Biochemist: The target is a PepSY domain-containing protein from Micrococcales: MSDLAEARAAKERLAAELGDRVGVIGVGLERVPDGYCVRVNVRDEATGEQVPATVDGVEVRVAVVGTIRIEG

The starting antibody Fv, numbered sequentially along each chain, is: VH: EVQLVQSGAEVKKPGSSVKVSCKASGGTFSSHPVSWVRQAPGQGLEWMGGIIPNLGLVNYAQKFQGRVTITADESTSTAYMELSSLRSEDTAVYYCARLEPFFHGADIWGQGTLVTVSS VL: NFMLTQPHSVSESPGKTVTISCTRSSGSKVELDIYWYQQRPGSAPTTVIYRDDKRPSGVPDRFSGSIDSSSNSASLTISGLKTEDEADYYCQSAGGLPLVVVFGGGTKLTVL

Modelled complex:
């Protein structure tokens, strides 16, 4: 799949493409059996649909991490 | 140039509450998470919780759940941390830190606020 | 969740090179995104390395960061040590849940 250097570059490129887009919570890397993928955490499915499935040949996995919470 | 300026030192009695402010200037506030970190005398850094202002998303360390409240006011670019039911063990310097979007590590630290809890 | 382990203290002479390790306990499939913070006595922390190996503007290039995925660890290397480098150094990683961060225990660097 993708080595660490390729995945880190893809993570950086995707983070730059997403900018400070509302609804994206986090961008990171995950270990998978044959290398690495980019993980994107989003607040809802609609935001997730805007995230590309690959960047520079590296798989992107999207996780919906729940609704917005406000305390205080 | 981005700065985080915190409210001044406080002396509190056990059982009371403290609310520390953290005002951002010279940069983007709403899309950057704000993290609250404390440091007891002679100790390391201890994460308390954080907020993403434009999402209103908050999360707290389990140790402080129920005693800490973190809020943000986008109109004044200010984050707040309130700690209730204070004990002597809560004597510490309290820091706010602005985190990079998406990566959750600090790029800017506040100057710290000393909170002393004593009878 | 996981822990980040650092040596309690390190020391080295001016002009020499020191390396401070940061090792993550097992149990996370999320790859390291390590930040390094310098805290001089009586001062707030400042960021000296972000996202494993990047330096903020104003941080001398004698500070460098690296990561070793096979040993689940990161290193801060300071070459050409100066007396002003004497400080506490903390590593930090994201904790896997939104907003959660994990700090290492800190390393006291003494420049003798």
């Amino acid at each position: 799949m993708s080595d660490l250097a390729e995945a880190r570059a893809a993570k950086e490129r995707l983070a730059a493409e997403l900018g400070d887009r509302v609804g994206v919570i986090g961008v990171g890397l995950e270990r998978v059996p044959d290398g690495y993928c980019v993980r994107v955490n989003v607040r809802d499915e609609a935001t997730g649909e805007q995230v590309p499935a690959t960047v520079d040949g590296v798989e992107v996995r999207v996780a919906v991490v729940g609704t917005i919470r406000i305390e205080g | 140039e981005v700065q985080l300026v915190q409210s001044g030192a406080e002396v509190k009695k056990p059982g009371s509450s403290v609310k520390v402010s953290c005002k951002a200037s010279g940069g983007t506030f709403s899309s950057h998470p704000v993290s609250w970190v404390r440091q007891a005398p002679g100790q390391g850094l201890e994460w308390m919780g954080g907020i993403i202002p434009n999402l209103g998303l908050v999360n707290y360390a389990q140790k402080f759940q129920g005693r800490v409240t973190i809020t943000a006011d986008e109109s004044t670019s200010t984050a707040y941390m309130e700690l209730s039911s204070l004990r002597s063990e809560d004597t510490a310097v309290y820091y706010c830190a602005r985190l990079e979007p998406f990566f959750h590590g600090a790029d800017i630290w506040g100057q710290g606020t000393l909170v002393t809890v004593s009878s | 969740n996981f822990m980040l382990t650092q040596p309690h203290s390190v020391s080295e002479s001016p002009g020499k090179t020191v390396t401070i390790s940061c090792t993550r306990s097992s149990g996370s499939k999320v790859e390291l995104d390590i930040y390094w913070y310098q805290q001089r006595p009586g001062s707030a922390p400042t960021t000296v390395i972000y996202r494993d190996d990047k330096r903020p503007s104003g941080v001398p290039d004698r500070f460098s960061g690296s990561i070793d995925s096979s040993s689940n660890s990161a290193s801060l290397t300071i070459s050409g040590l100066k007396t002003e480098d004497e400080a506490d150094y903390y590593c930090q990683s994201a904790g896997g849940l939104p907003l959660v961060v994990v700090f290492g225990g800190g390393t006291k660097l003494t420049v003798l």

How does it sit?

Structural biologist: The structures here are models, so every effect on binding is a prediction, not a measurement. Heavy-chain CDR-H3 lies between a target helix and the strand carrying target I25 to R31. Light-chain CDR-L1 pairs with that strand's backbone, while CDR-L2 forms salt bridges with target R8 and E12 on the helix.

Biochemist: What does heavy-chain F102Y do in CDR-H3?

Structural biologist: It is predicted to be harmless. Either ring rests against target A15, L18, G19, V24, G26 and V27. Tyrosine adds hydrogen bonds to the backbone of target L18, G19 and R21, but these may only repay the cost of taking its hydroxyl out of water. The start remains the running best.

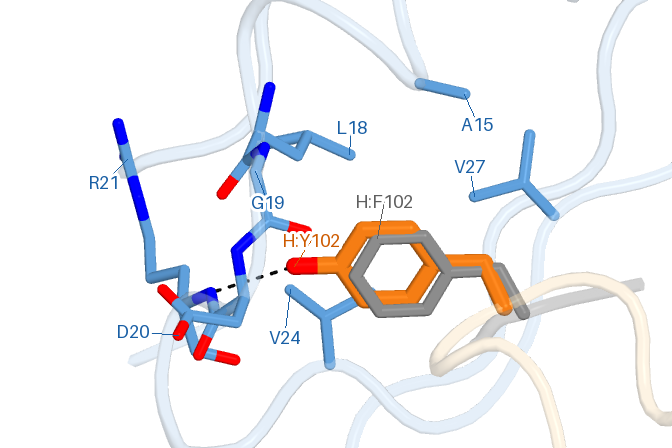
Heavy-chain F102Y is shown with the old side chain gray, the new one orange, and target residues including L18, G19 and R21 blue. Only one of the repeated predictions is pictured each time, with dashes for its possible hydrogen bonds; the discussion ignores those that don't recur across predictions.

Biochemist: What about light-chain K29Y with R51D?

Structural biologist: Predicted affinity falls, so neither is kept. In CDR-L1, position 29 loses its contact with target E30 and its backbone hydrogen bond to target R31, and light-chain E31 separates from target L29. In CDR-L2, position 51 trades a salt bridge with target E12 for one with K11. Either substitution could be responsible.

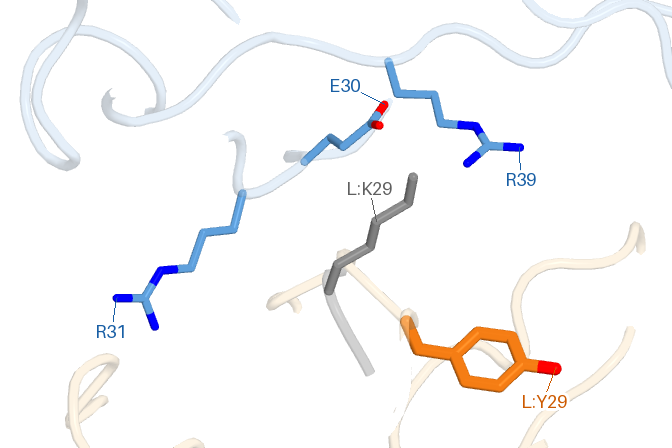
Light-chain K29Y is shown with target E30, R31 and R39.

Biochemist: And light-chain V30I, in CDR-L1?

Structural biologist: Predicted affinity holds level. Valine grazes target L29 and E30, and the larger isoleucine settles against E30 without evident benefit. Valine stays.

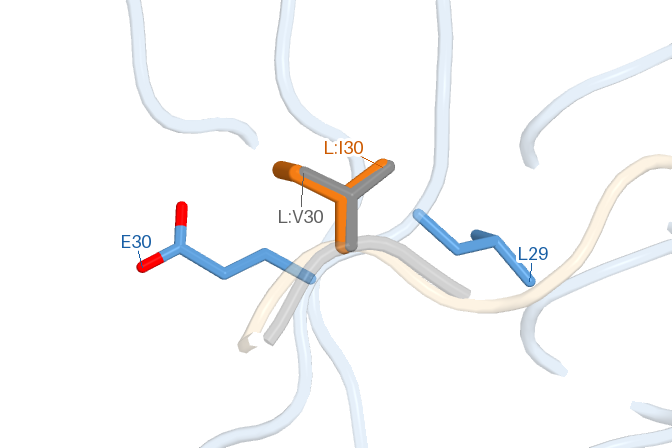
Light-chain V30I appears beside target L29 and E30.

Biochemist: How does heavy-chain F102M fare?

Structural biologist: It is a predicted gain and becomes the running best. Methionine keeps the backbone hydrogen bond to target V27 and most of the ring's packing, though it loses target L18, and light-chain P98 leaves target I25. A flexible side chain may fit better between helix and strand, but the contacts alone don't explain the gain.

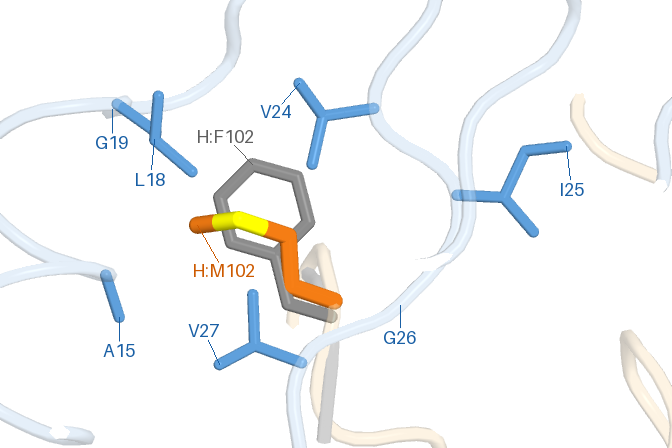
Heavy-chain F102M is drawn among target A15, L18, G19 and V24 through V27.

Biochemist: What happens with light-chain L32Y, in CDR-L1?

Structural biologist: Predicted affinity rises, making this mutant the running best. Leucine has no lasting contact with the target, whereas tyrosine lies against target V27 and G28 and hydrogen-bonds to N41. Glycine leaves room on a strand, which probably suits a flat ring. Light-chain V30 also gains contact with target G28 and R39, although light-chain K29 loses its backbone bond to target R31.

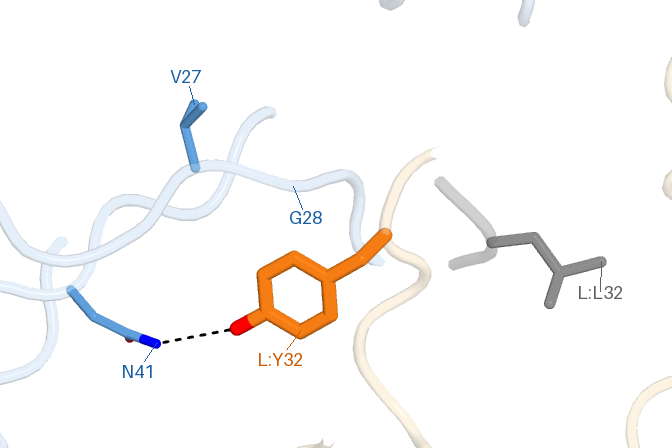
Light-chain L32Y is shown near target V27, G28 and N41, with the old binder laid onto the new pose.

Biochemist: And heavy-chain N59Q, in CDR-H2?

Structural biologist: It is predicted to be harmless, and isn't carried forward. Asparagine skims target I70 and glutamine skims I68, so neither amide really engages that loop.

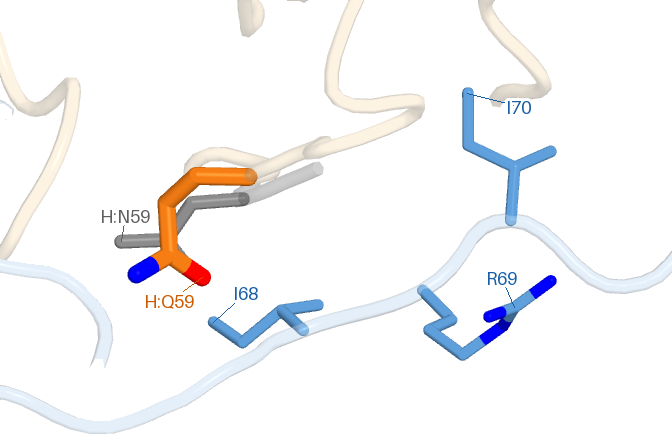
Heavy-chain N59Q appears with target I68, R69 and I70.

Biochemist: What does light-chain R51Y do?

Structural biologist: It brings a large predicted loss, so arginine stays. The salt bridge to target E12 disappears, and tyrosine finds no stable partner. The earlier mutant with aspartate here also lacks that bridge, which suggests that a positive charge facing target E12 matters.

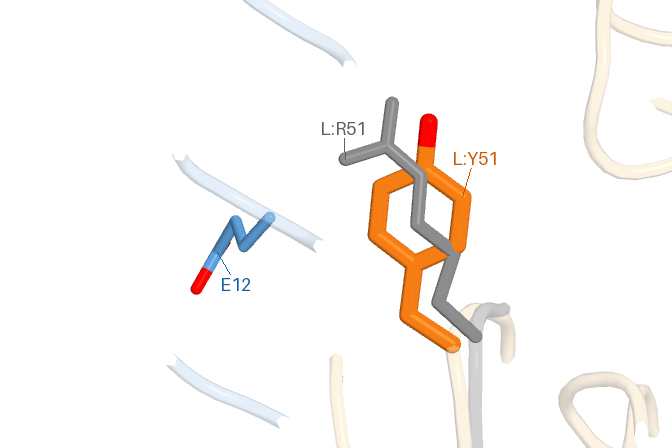
Light-chain R51Y is shown with target E12.

Biochemist: How about light-chain K29Y alone?

Structural biologist: Predicted affinity is about the same, and the running best stands. Tyrosine replaces lysine's salt bridge to target E30 with a hydrogen bond and restores the backbone bond to target R31, apparently an even trade. That points toward light-chain R51D as the trouble in the earlier pair, though the surrounding design now differs.

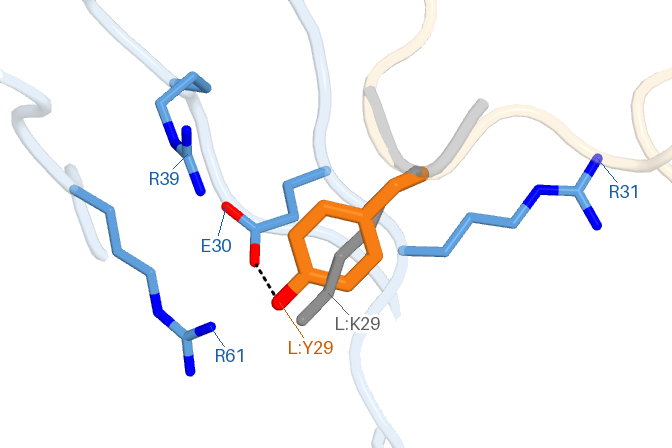
Light-chain K29Y is drawn with target E30, R31, R39 and R61.

Biochemist: And light-chain K29N together with P98T, in CDR-L3?

Structural biologist: The pair is predicted to be helpful and joins the running best. Asparagine gives up the salt bridge to target E30 but regains backbone pairing with target R31. Proline rests on target V65, while threonine only brushes I25 and V65. Nearby, the backbone of light-chain L97 now hydrogen-bonds to target N41, and light-chain L99 meets target I25. Both loops may be seated better, but neither substitution can take the credit alone.

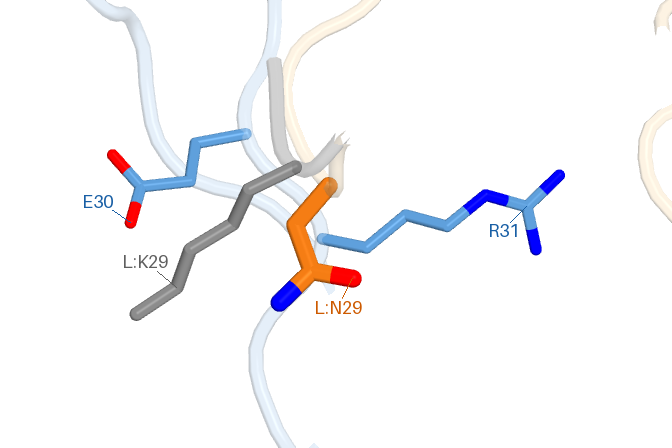
Light-chain K29N appears beside target E30 and R31.

Biochemist: What about heavy-chain M102Y with light-chain Y32L?

Structural biologist: That mutant is predicted to be harmful and is set aside. Heavy-chain Y102 reaches target L18 and hydrogen-bonds to the backbone of G19 and R21, but light-chain L32 loses the hold on target V27, G28 and N41. Two earlier predicted gains are removed, so both substitutions may contribute.

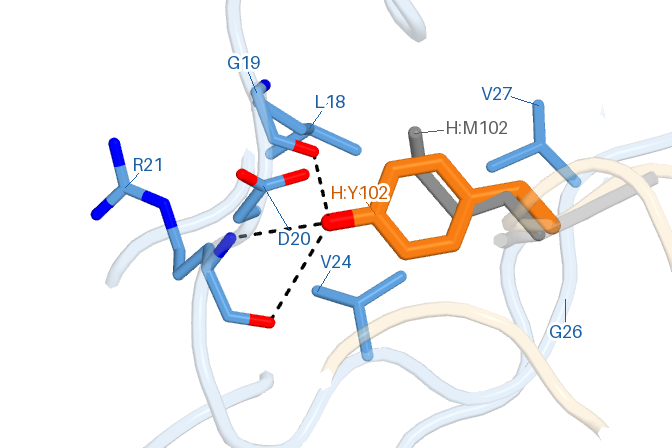
Heavy-chain M102Y is shown among target residues including L18, G19, R21 and V27.

Biochemist: What comes of light-chain Y32F?

Structural biologist: Predicted affinity falls, so tyrosine stays. Phenylalanine still covers target V27 and G28 but cannot hydrogen-bond to N41. Light-chain L97 also loses its bond to target N41, and light-chain L99 leaves target I25 and G26. Only the hydroxyl differs, so it seems to matter in its own right, perhaps by steadying CDR-L3 too.

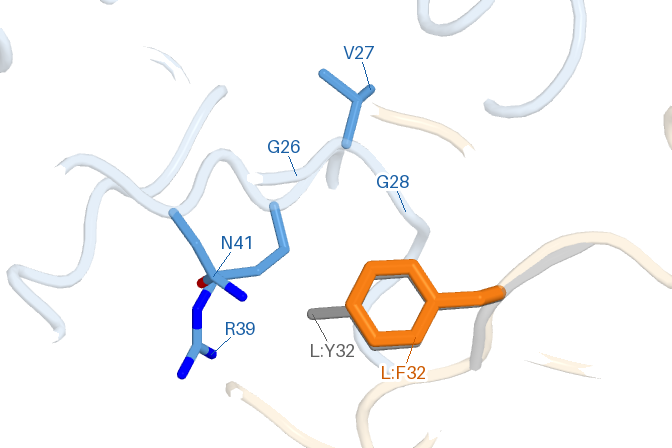
Light-chain Y32F is drawn with target G26, V27, G28, R39 and N41.

Biochemist: And light-chain D52R with K54S, both in CDR-L2?

Structural biologist: The predicted loss is large, and neither is kept. Aspartate's salt bridge with target R8 gives way to an arginine close to the positive target R8 and K11. Serine removes lysine's own like-charge approach to target R8, but also its bridge to E12. The pose shifts, and light-chain N29 loses its backbone pairing. Mismatched charge is the likely cause, though the two effects can't be separated.

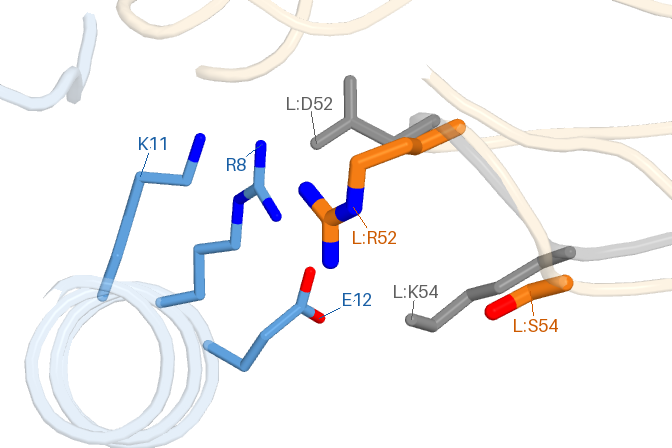
Light-chain D52R and K54S appear with target R8, K11 and E12.

Biochemist: How does heavy-chain L57P with light-chain E31N fare?

Structural biologist: It is predicted to be harmful, leaving the running best unchanged. In CDR-H2, leucine nestles against target I25 and I70, whereas proline just grazes I68. In CDR-L1, asparagine keeps the backbone bond to target L29 but loses glutamate's packing and salt bridge with target R31. The cost could come from either site.

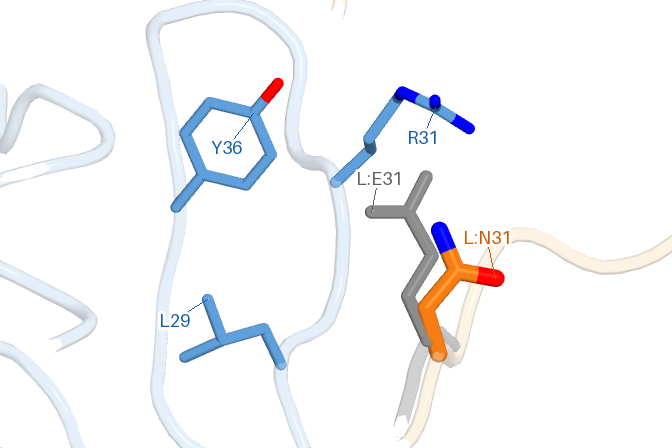
Light-chain E31N is shown with target L29, R31 and Y36.

Biochemist: What about heavy-chain N54S with G56Y?

Structural biologist: The pair is predicted to be harmless, and isn't adopted. Before and after, these CDR-H2 positions make only glancing contact, 54 with target V22 and 56 with target I70. They probably sit too near the rim for size to matter much.

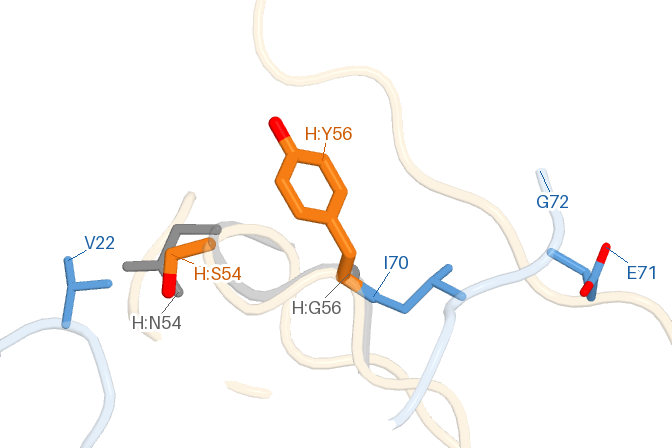
Heavy-chain G56Y and N54S are drawn with target V22, I70, E71 and G72.

Biochemist: And light-chain L99H, in CDR-L3?

Structural biologist: Predicted affinity is essentially unchanged, so leucine stays. Both side chains lie against target I25 and G26. Histidine adds a hydrogen bond to target N41 while light-chain L97 loses its own, so the changes may cancel.

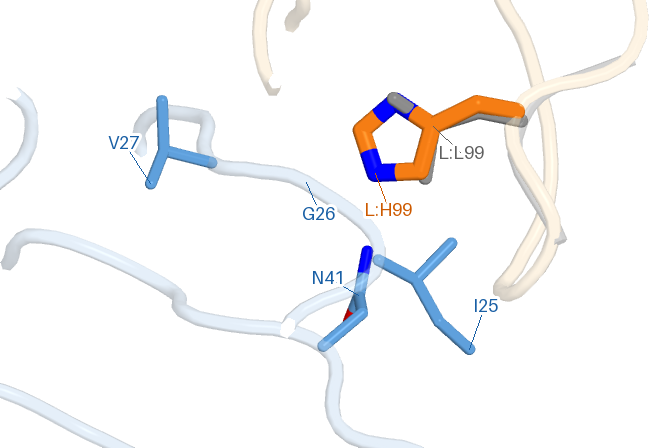
Light-chain L99H appears with target I25, G26, V27 and N41.

Biochemist: Which design comes out best overall?

Structural biologist: The one carrying heavy-chain F102M and light-chain K29N, L32Y and P98T. Its interface is modeled with confidence, and its predicted binding is far better than the start's: VH: EVQLVQSGAEVKKPGSSVKVSCKASGGTFSSHPVSWVRQAPGQGLEWMGGIIPNLGLVNYAQKFQGRVTITADESTSTAYMELSSLRSEDTAVYYCARLEPMFHGADIWGQGTLVTVSS VL: NFMLTQPHSVSESPGKTVTISCTRSSGSNVEYDIYWYQQRPGSAPTTVIYRDDKRPSGVPDRFSGSIDSSSNSASLTISGLKTEDEADYYCQSAGGLTLVVVFGGGTKLTVL

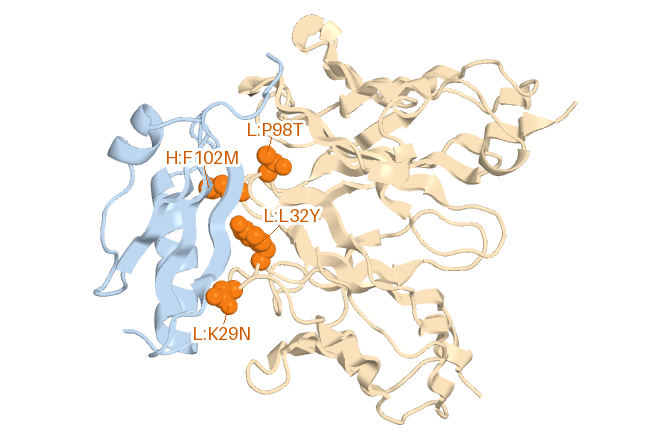
The whole final complex shows the target in pale blue, the binder in pale orange, and side chains that differ from the start as orange spheres.

Biochemist: So what does this target want from a binder?

Structural biologist: Between helix and strand, the predictions favor methionine over phenylalanine, and probably tyrosine, at heavy-chain 102. On the strand they favor tyrosine at light-chain 32, with its ring over target V27 and G28 and its hydroxyl reaching N41. Light-chain N29 and T98 are favored as a pair.

Along the helix, they favor complementary charges: light-chain R51 facing target E12 and, judging from a double mutant, light-chain D52 facing target R8 and light-chain K54 facing target E12. Similar paired evidence supports a hydrophobic heavy-chain L57 against target I25 and I70, and an acidic light-chain E31 beside target R31.

They argue against removing those charges, crowding target R8 and K11 with more positive charge, or dropping the hydroxyl of light-chain Y32. Extra bulk at the rim brings no predicted gain, and an added hydrogen bond doesn't guarantee one.